Q: The target is the DM10 domain of bovine EF-hand domain-containing family member C2: DKQVLSFDAYLEDEVPDKSQENYRIRRYKIYFYLEDDTVEVNEPVLQNSGLPQGIFIRRHRISLPPPNEDQFYTVHHFNVNTDIVFYGRTFKVYDCDAFTKNFLTKIG

The starting binder is a nanobody, numbered sequentially along its chain: QVQLVESGGALVQPGGSLRLSCAASGFTLRLYVVRWYRQAPGKEREWVAAILGFSGRTTYEDSVKGRFTISRDDARNTVYLQMNSLKPEDTAVYYCAAEEIKEVVRLGPSDDYSHWGQGTQVTVSS

Folding the sequences together gives this model.
Amino acid sequence: DKQVLSFDAYLEDEVPDKSQENYRIRRYKIYFYLEDDTVEVNEPVLQNSGLPQGIFIRRHRISLPPPNEDQFYTVHHFNVNTDIVFYGRTFKVYDCDAFTKNFLTKIG
Amino acid sequence: QVQLVESGGALVQPGGSLRLSCAASGFTLRLYVVRWYRQAPGKEREWVAAILGFSGRTTYEDSVKGRFTISRDDARNTVYLQMNSLKPEDTAVYYCAAEEIKEVVRLGPSDDYSHWGQGTQVTVSS
């Protein structure tokens, strides 16, 4: 099979409530496809929904955020404990699978 | 099997410092809100501090702000409470508790816990 890097990321938002500090945490998987530098973002889960996995950003090459929109993400932009901006949203990467960790160690 | 184990409680003099640990096994603390509580003899348990999983945001009960610091070491799967400038009124059994983050979570005190530890005794006395 063609090799895919897999990262765990989250978004965190404050949830307005008049007397409480509430936060919403949304978890995502970010896949980076080494064969063509495309990226897919899935939101695992719809618990108890019976629906297929929620694709949040379909697989394609993603441009860097402004002012570098004429460039695309490459594998070197991704690591654990980094922030990755897709279409104005900041995904905060906190983990990856063992294959991805070994791959990143080899190229860094 | 899932566990939280507190440690580090001791007898210390007023003005002293102590670091408590809350180590988890069987689950990953980064996916949880971890809170410290304390209970002195004859008193109700009171919330002391919390750390949000993922981002590590923290909040503290007012009487410990500036003296206590909660932190997390993901590699050791452990949350710490660094207690400085200790006072006799800090004497209590200290407990950690973990609440799983499913989507929306409150950072301050909570009634809803997934796991508790057994407690560790802190005594501040001359």

A: Every structure and binding effect described here is a computed prediction, not a measurement.

Q: What does the binder mutation S55N do?

A: S55, in CDR2, rests on target Y10 and hydrogen-bonds to E12, while its backbone bonds to Y10. The mutant scores far below the start and cannot be placed reliably. Asparagine may be too large for this polar niche.

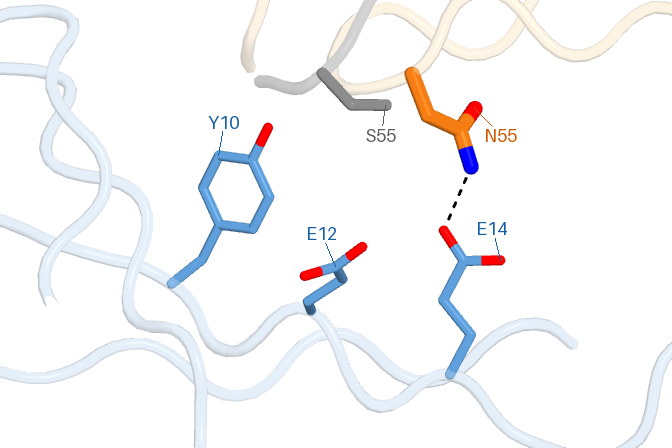
S55N beside target Y10, E12 and E14, with the old side chain gray, the new orange and the target blue. Each close-up shows one of several predicted models, with close polar atoms joined by dashes; the text counts only contacts that most of the models share.

Q: What about L31Y with R57Y?

A: L31, in CDR1, grazes target R27 and Y94; R57, in CDR2, salt-bridges target E12 and leans on Y23. The predicted loss is large, leaving no dependable pose. Losing the charge pair could matter, but neither mutation is isolated.

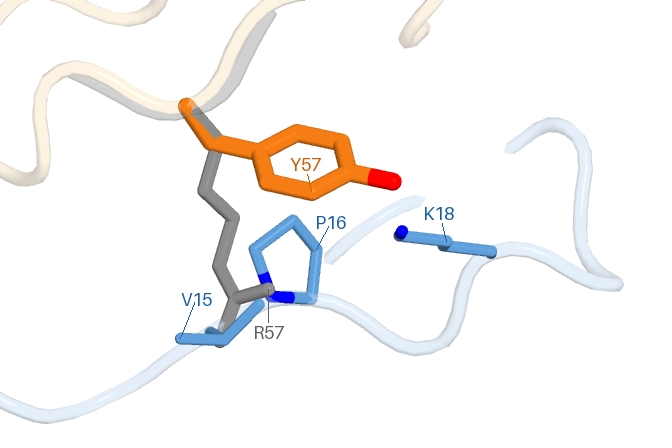
R57Y near target V15, P16 and K18, with the old binder overlaid on the new pose.

Q: And R30S with V104F?

A: R30, in CDR1, lies against target Y94, and V104, in CDR3, against target R24. This pair scores far below the start. Its placement is uncertain, and either mutation could be responsible.

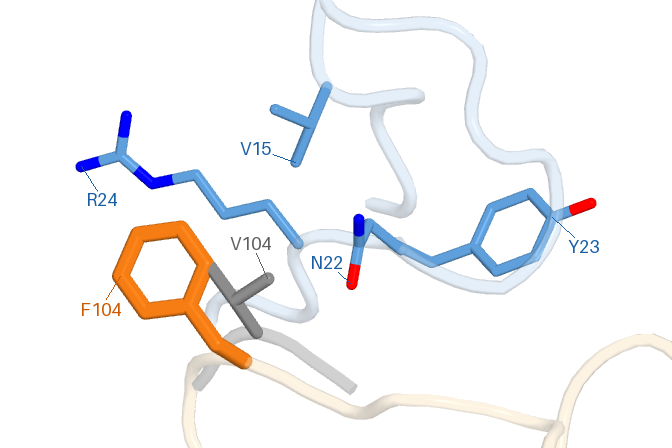
V104F beside target V15, N22, Y23 and R24.

Q: How do G53I, V104I and S114T fare together?

A: G53 in CDR2 and S114 in CDR3 make no lasting contact, while V104 meets target R24. A large predicted loss follows, with no trustworthy pose to explain it.

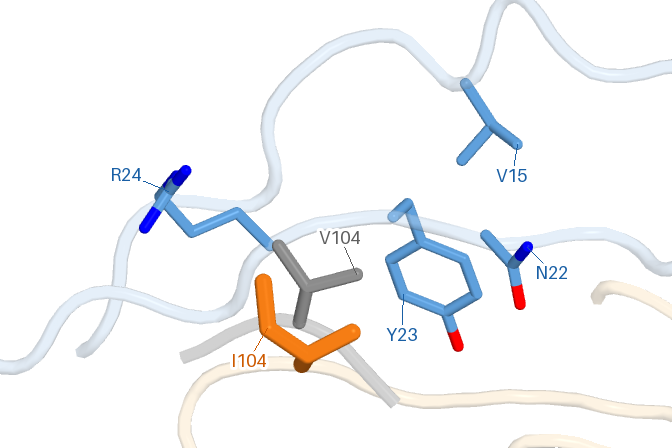
V104I beside target V15, N22, Y23 and R24.

Q: What happens with R30H and V104Q?

A: These replace the side chains resting on target Y94 and R24, respectively. The design scores far below the start and finds no clear position. Either contact may have suffered.

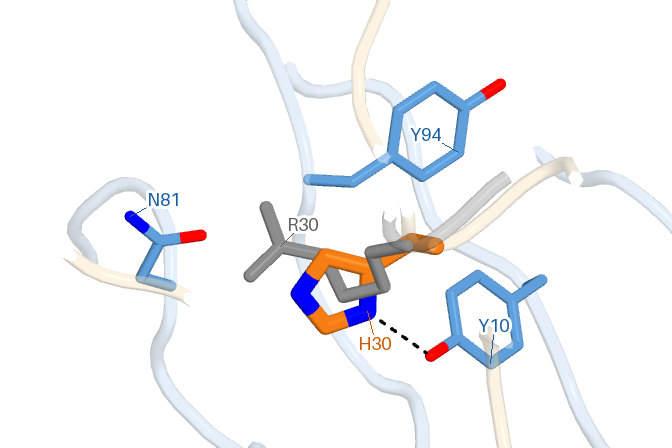
R30H near target Y10, N81 and Y94, with the old binder overlaid on the new pose.

Q: And R30S alone?

A: This step removes just the long side chain against target Y94. That suffices for a large predicted loss and an unreliable pose. Serine is probably too short to cover the aromatic ring.

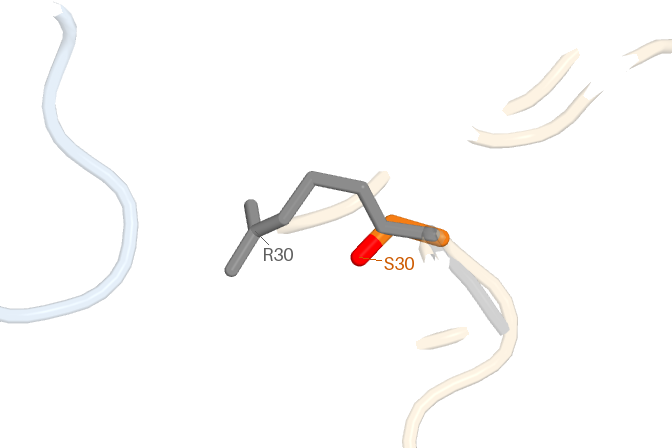
R30S, with the old binder overlaid on the new pose and no target residue close enough to draw.

Q: What does F54L do?

A: F54, in CDR2, sits among target Y10, I25, R27 and Y94. Leucine scores slightly above the start, making this the current lead. It keeps those neighbors except I25; elsewhere, binder S55 loses its backbone bond to Y10, and V104 its packing against R24. A smaller hydrophobic group may fit more easily, though the contacts don't explain the gain.

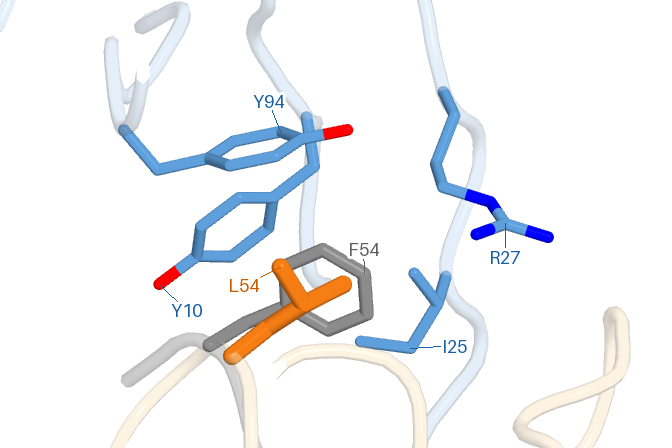
F54L among target Y10, I25, R27 and Y94.

Q: On that lead, what about R30K with T59H?

A: Here R30 touches target Y94 and salt-bridges D95, while T59, in CDR2, only brushes target E21. The pair brings a predicted gain and becomes the current lead. K30 hydrogen-bonds to the backbone of Y94, and H59 packs against E21. Either new contact could contribute.

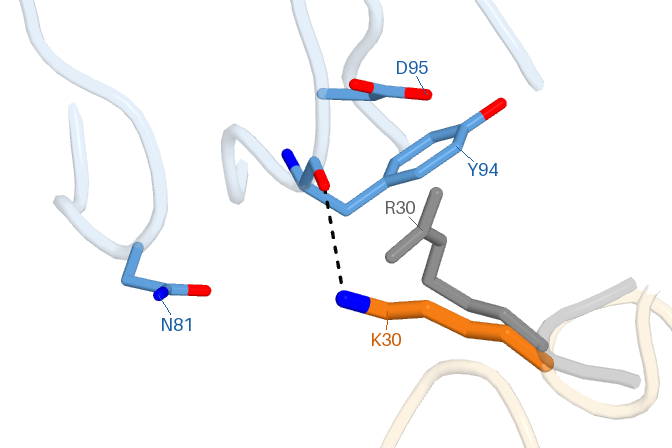
R30K beside target N81, Y94 and D95.

Q: And L54F with K102S?

A: L54 now contacts target Y10 and Y94, and K102, in CDR3, grazes target I25. The result scores far below the current lead. F54 keeps both tyrosines, and S102 skims target I25 and R27. Binder K30 and L52 gain contacts, but S55, R57 and H59 lose packing, suggesting a less favorable seating of CDR2.

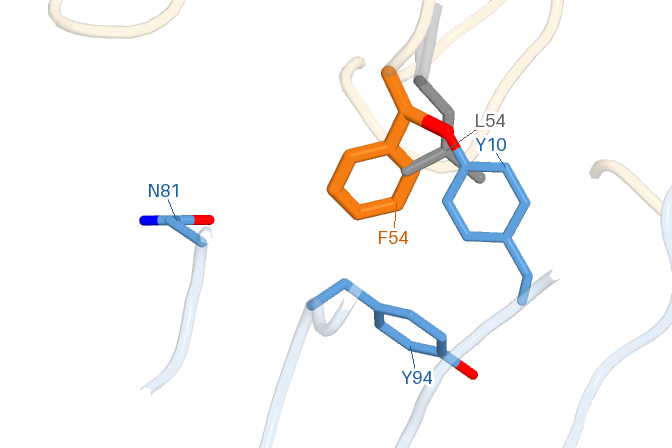
L54F near target Y10, N81 and Y94, with the old binder overlaid on the new pose.

Q: What does K30R do by itself?

A: K30 bonds to the backbone of target Y94. Arginine scores about level, so the current lead stays. R30 keeps that bond, packs against Y94 and salt-bridges target D95, while binder E103 loses packing against target R26. Either long, positive side chain seems to serve, pointing to H59 as the source of the earlier gain.

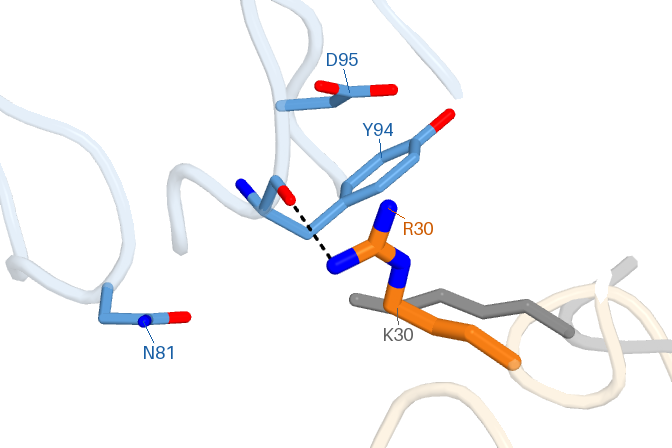
K30R beside target N81, Y94 and D95.

Q: What if K30R comes with V104I and Y113D?

A: K30 has its bond to target Y94, V104 only brushes target Y23 and R24, and Y113, in CDR3, has no stable contact. The prediction is essentially unchanged, and nothing carries forward. R30 behaves as before, I104 packs against R24, and D113 stays unengaged. Binder E103 loses packing against target R24 and R26, perhaps offsetting the additions.

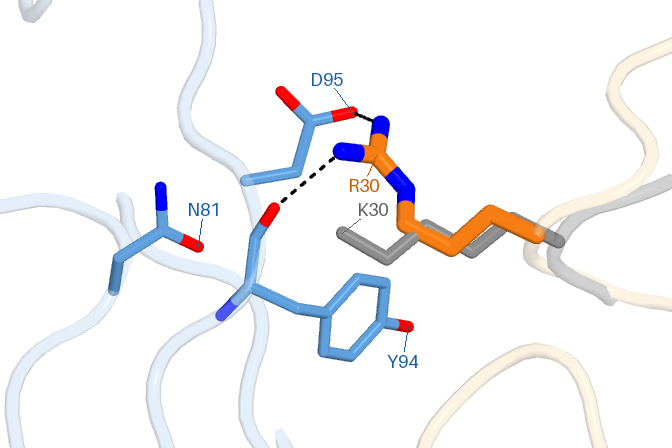
K30R with target N81, Y94 and D95 nearby.

Q: How about E103Y with R106L?

A: Both lie in CDR3. E103 rests against target R24 and R26, salt-bridges R24 and pairs backbones with I25; R106 hydrogen-bonds to target Q20 and N22. The predicted loss is large, and the pose becomes uncertain. These polar partners probably suit the charged originals better, although the two mutations cannot be separated.

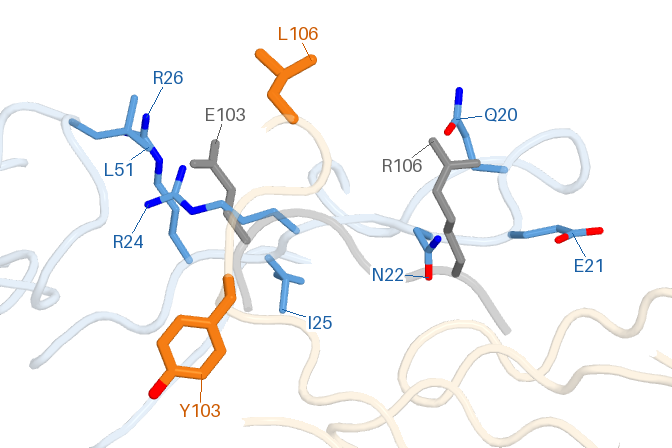
E103Y and R106L near target Q20, N22, R24, I25 and R26.

Q: And L54F on its own?

A: L54 lies against target Y10 and Y94. Phenylalanine scores far below the current lead, despite also reaching target I25 and R27. Binder S55 loses packing against Y10, and E103 against target R24 and R26, so the ring may unsettle other contacts. The loss exceeds leucine's earlier slight gain, suggesting that the surrounding sequence matters.

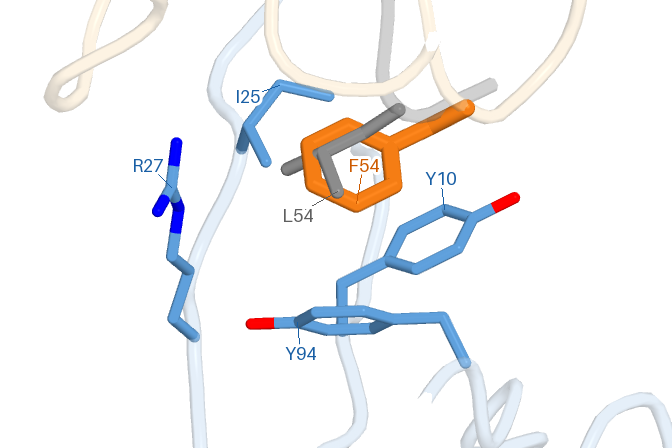
L54F among target Y10, I25, R27 and Y94.

Q: What about L54F, H59T and K102S together?

A: L54 meets target Y10 and Y94, H59 meets target E21, and K102 grazes target I25. This step gives a large predicted loss. F54 adds I25, R27 and a backbone bond to Y10, T59 leaves E21, and S102 still grazes I25. Binder S55 loses packing against Y10, as in every return to phenylalanine, making L54F the likeliest cause.

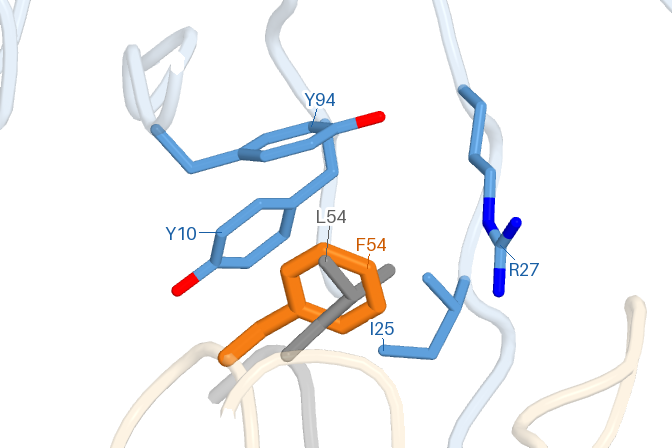
L54F with target Y10, I25, R27 and Y94 nearby.

Q: And H59Y with L107D?

A: H59 touches target E21; L107, in CDR3, pairs backbones with E21 and lies on target Y23. The design scores far below the current lead, without a dependable pose. Aspartate plausibly sacrifices hydrophobic packing and brings negative charge near E21, though H59Y may contribute.

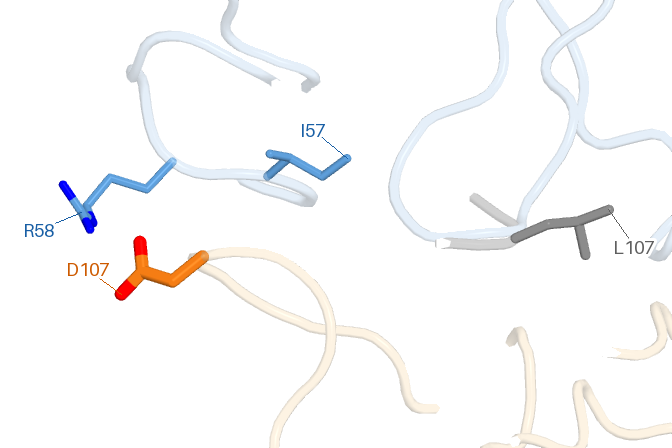
L107D near target I57 and R58, with the old binder overlaid on the new pose.

Q: What do G53I, H59T and V104I do?

A: G53 has no lasting contact, H59 rests on target E21, and V104 brushes target Y23 and R24. Together the mutations give a predicted gain, and all carry forward. I104 packs against R24, I53 stays unengaged, and T59 only grazes E21. Binder L31 gains packing against target R27, while I101 loses its contacts with target I25 and R27, and R106 its bond to target Q20.

Fuller packing or a reshaped CDR2 might help, but no single mutation can take credit. G53I and V104I also appeared in a large predicted loss, on the starting sequence with S114T, so context seems important.

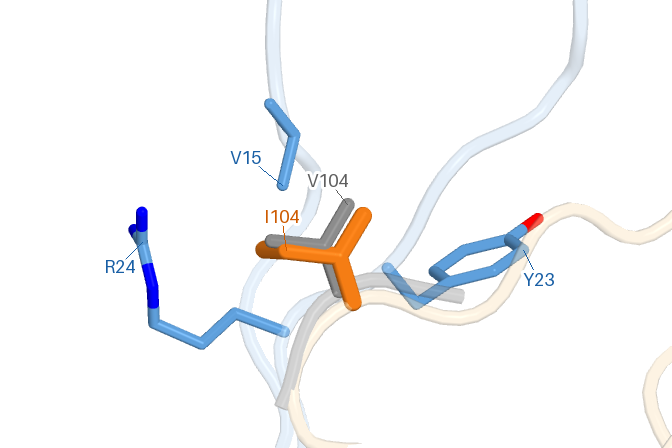
V104I beside target V15, Y23 and R24.

Q: Which design comes out best overall?

A: This last lead, carrying R30K, G53I, F54L and V104I. It scores far above the start, with moderate confidence in its predicted interface.

Its sequence is: QVQLVESGGALVQPGGSLRLSCAASGFTLKLYVVRWYRQAPGKEREWVAAILILSGRTTYEDSVKGRFTISRDDARNTVYLQMNSLKPEDTAVYYCAAEEIKEIVRLGPSDDYSHWGQGTQVTVSS

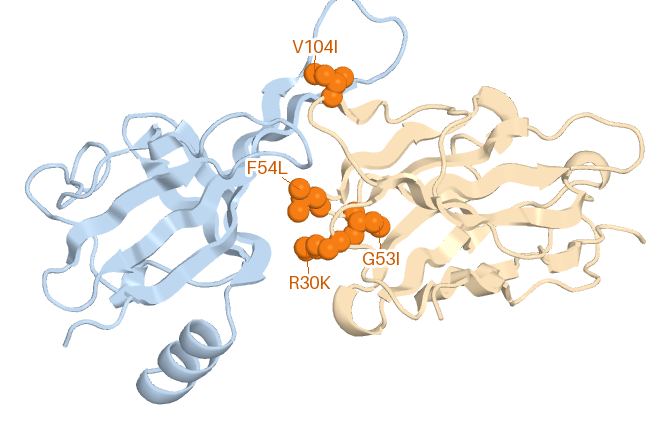
The final complex, with the target pale blue, the binder pale orange and side chains differing from the start as orange spheres.

Q: What does this target want from a binder?

A: The predictions favor a CDR3 whose backbone pairs with the target's, joining binder E103, V105 and L107 to target I25, Y23 and E21. Along it, they favor a negative charge at 103 for target R24 and R26, an aliphatic group at 104 against R24, and a hydrophobic one at 107 against Y23.

Around target Y10 and Y94, they favor lysine or arginine at binder position 30 and leucine at 54, with binder L31 packing alongside. Target E12 is served by a small hydrogen-bonding serine at 55 and a positive arginine at 57.

The predictions argue against serine at 30, asparagine at 55 and phenylalanine at 54, even where it touches more of the target. Removing the charges at 57 or 103, or adding one at 107, also looks unfavorable, though that evidence comes only from combined mutations.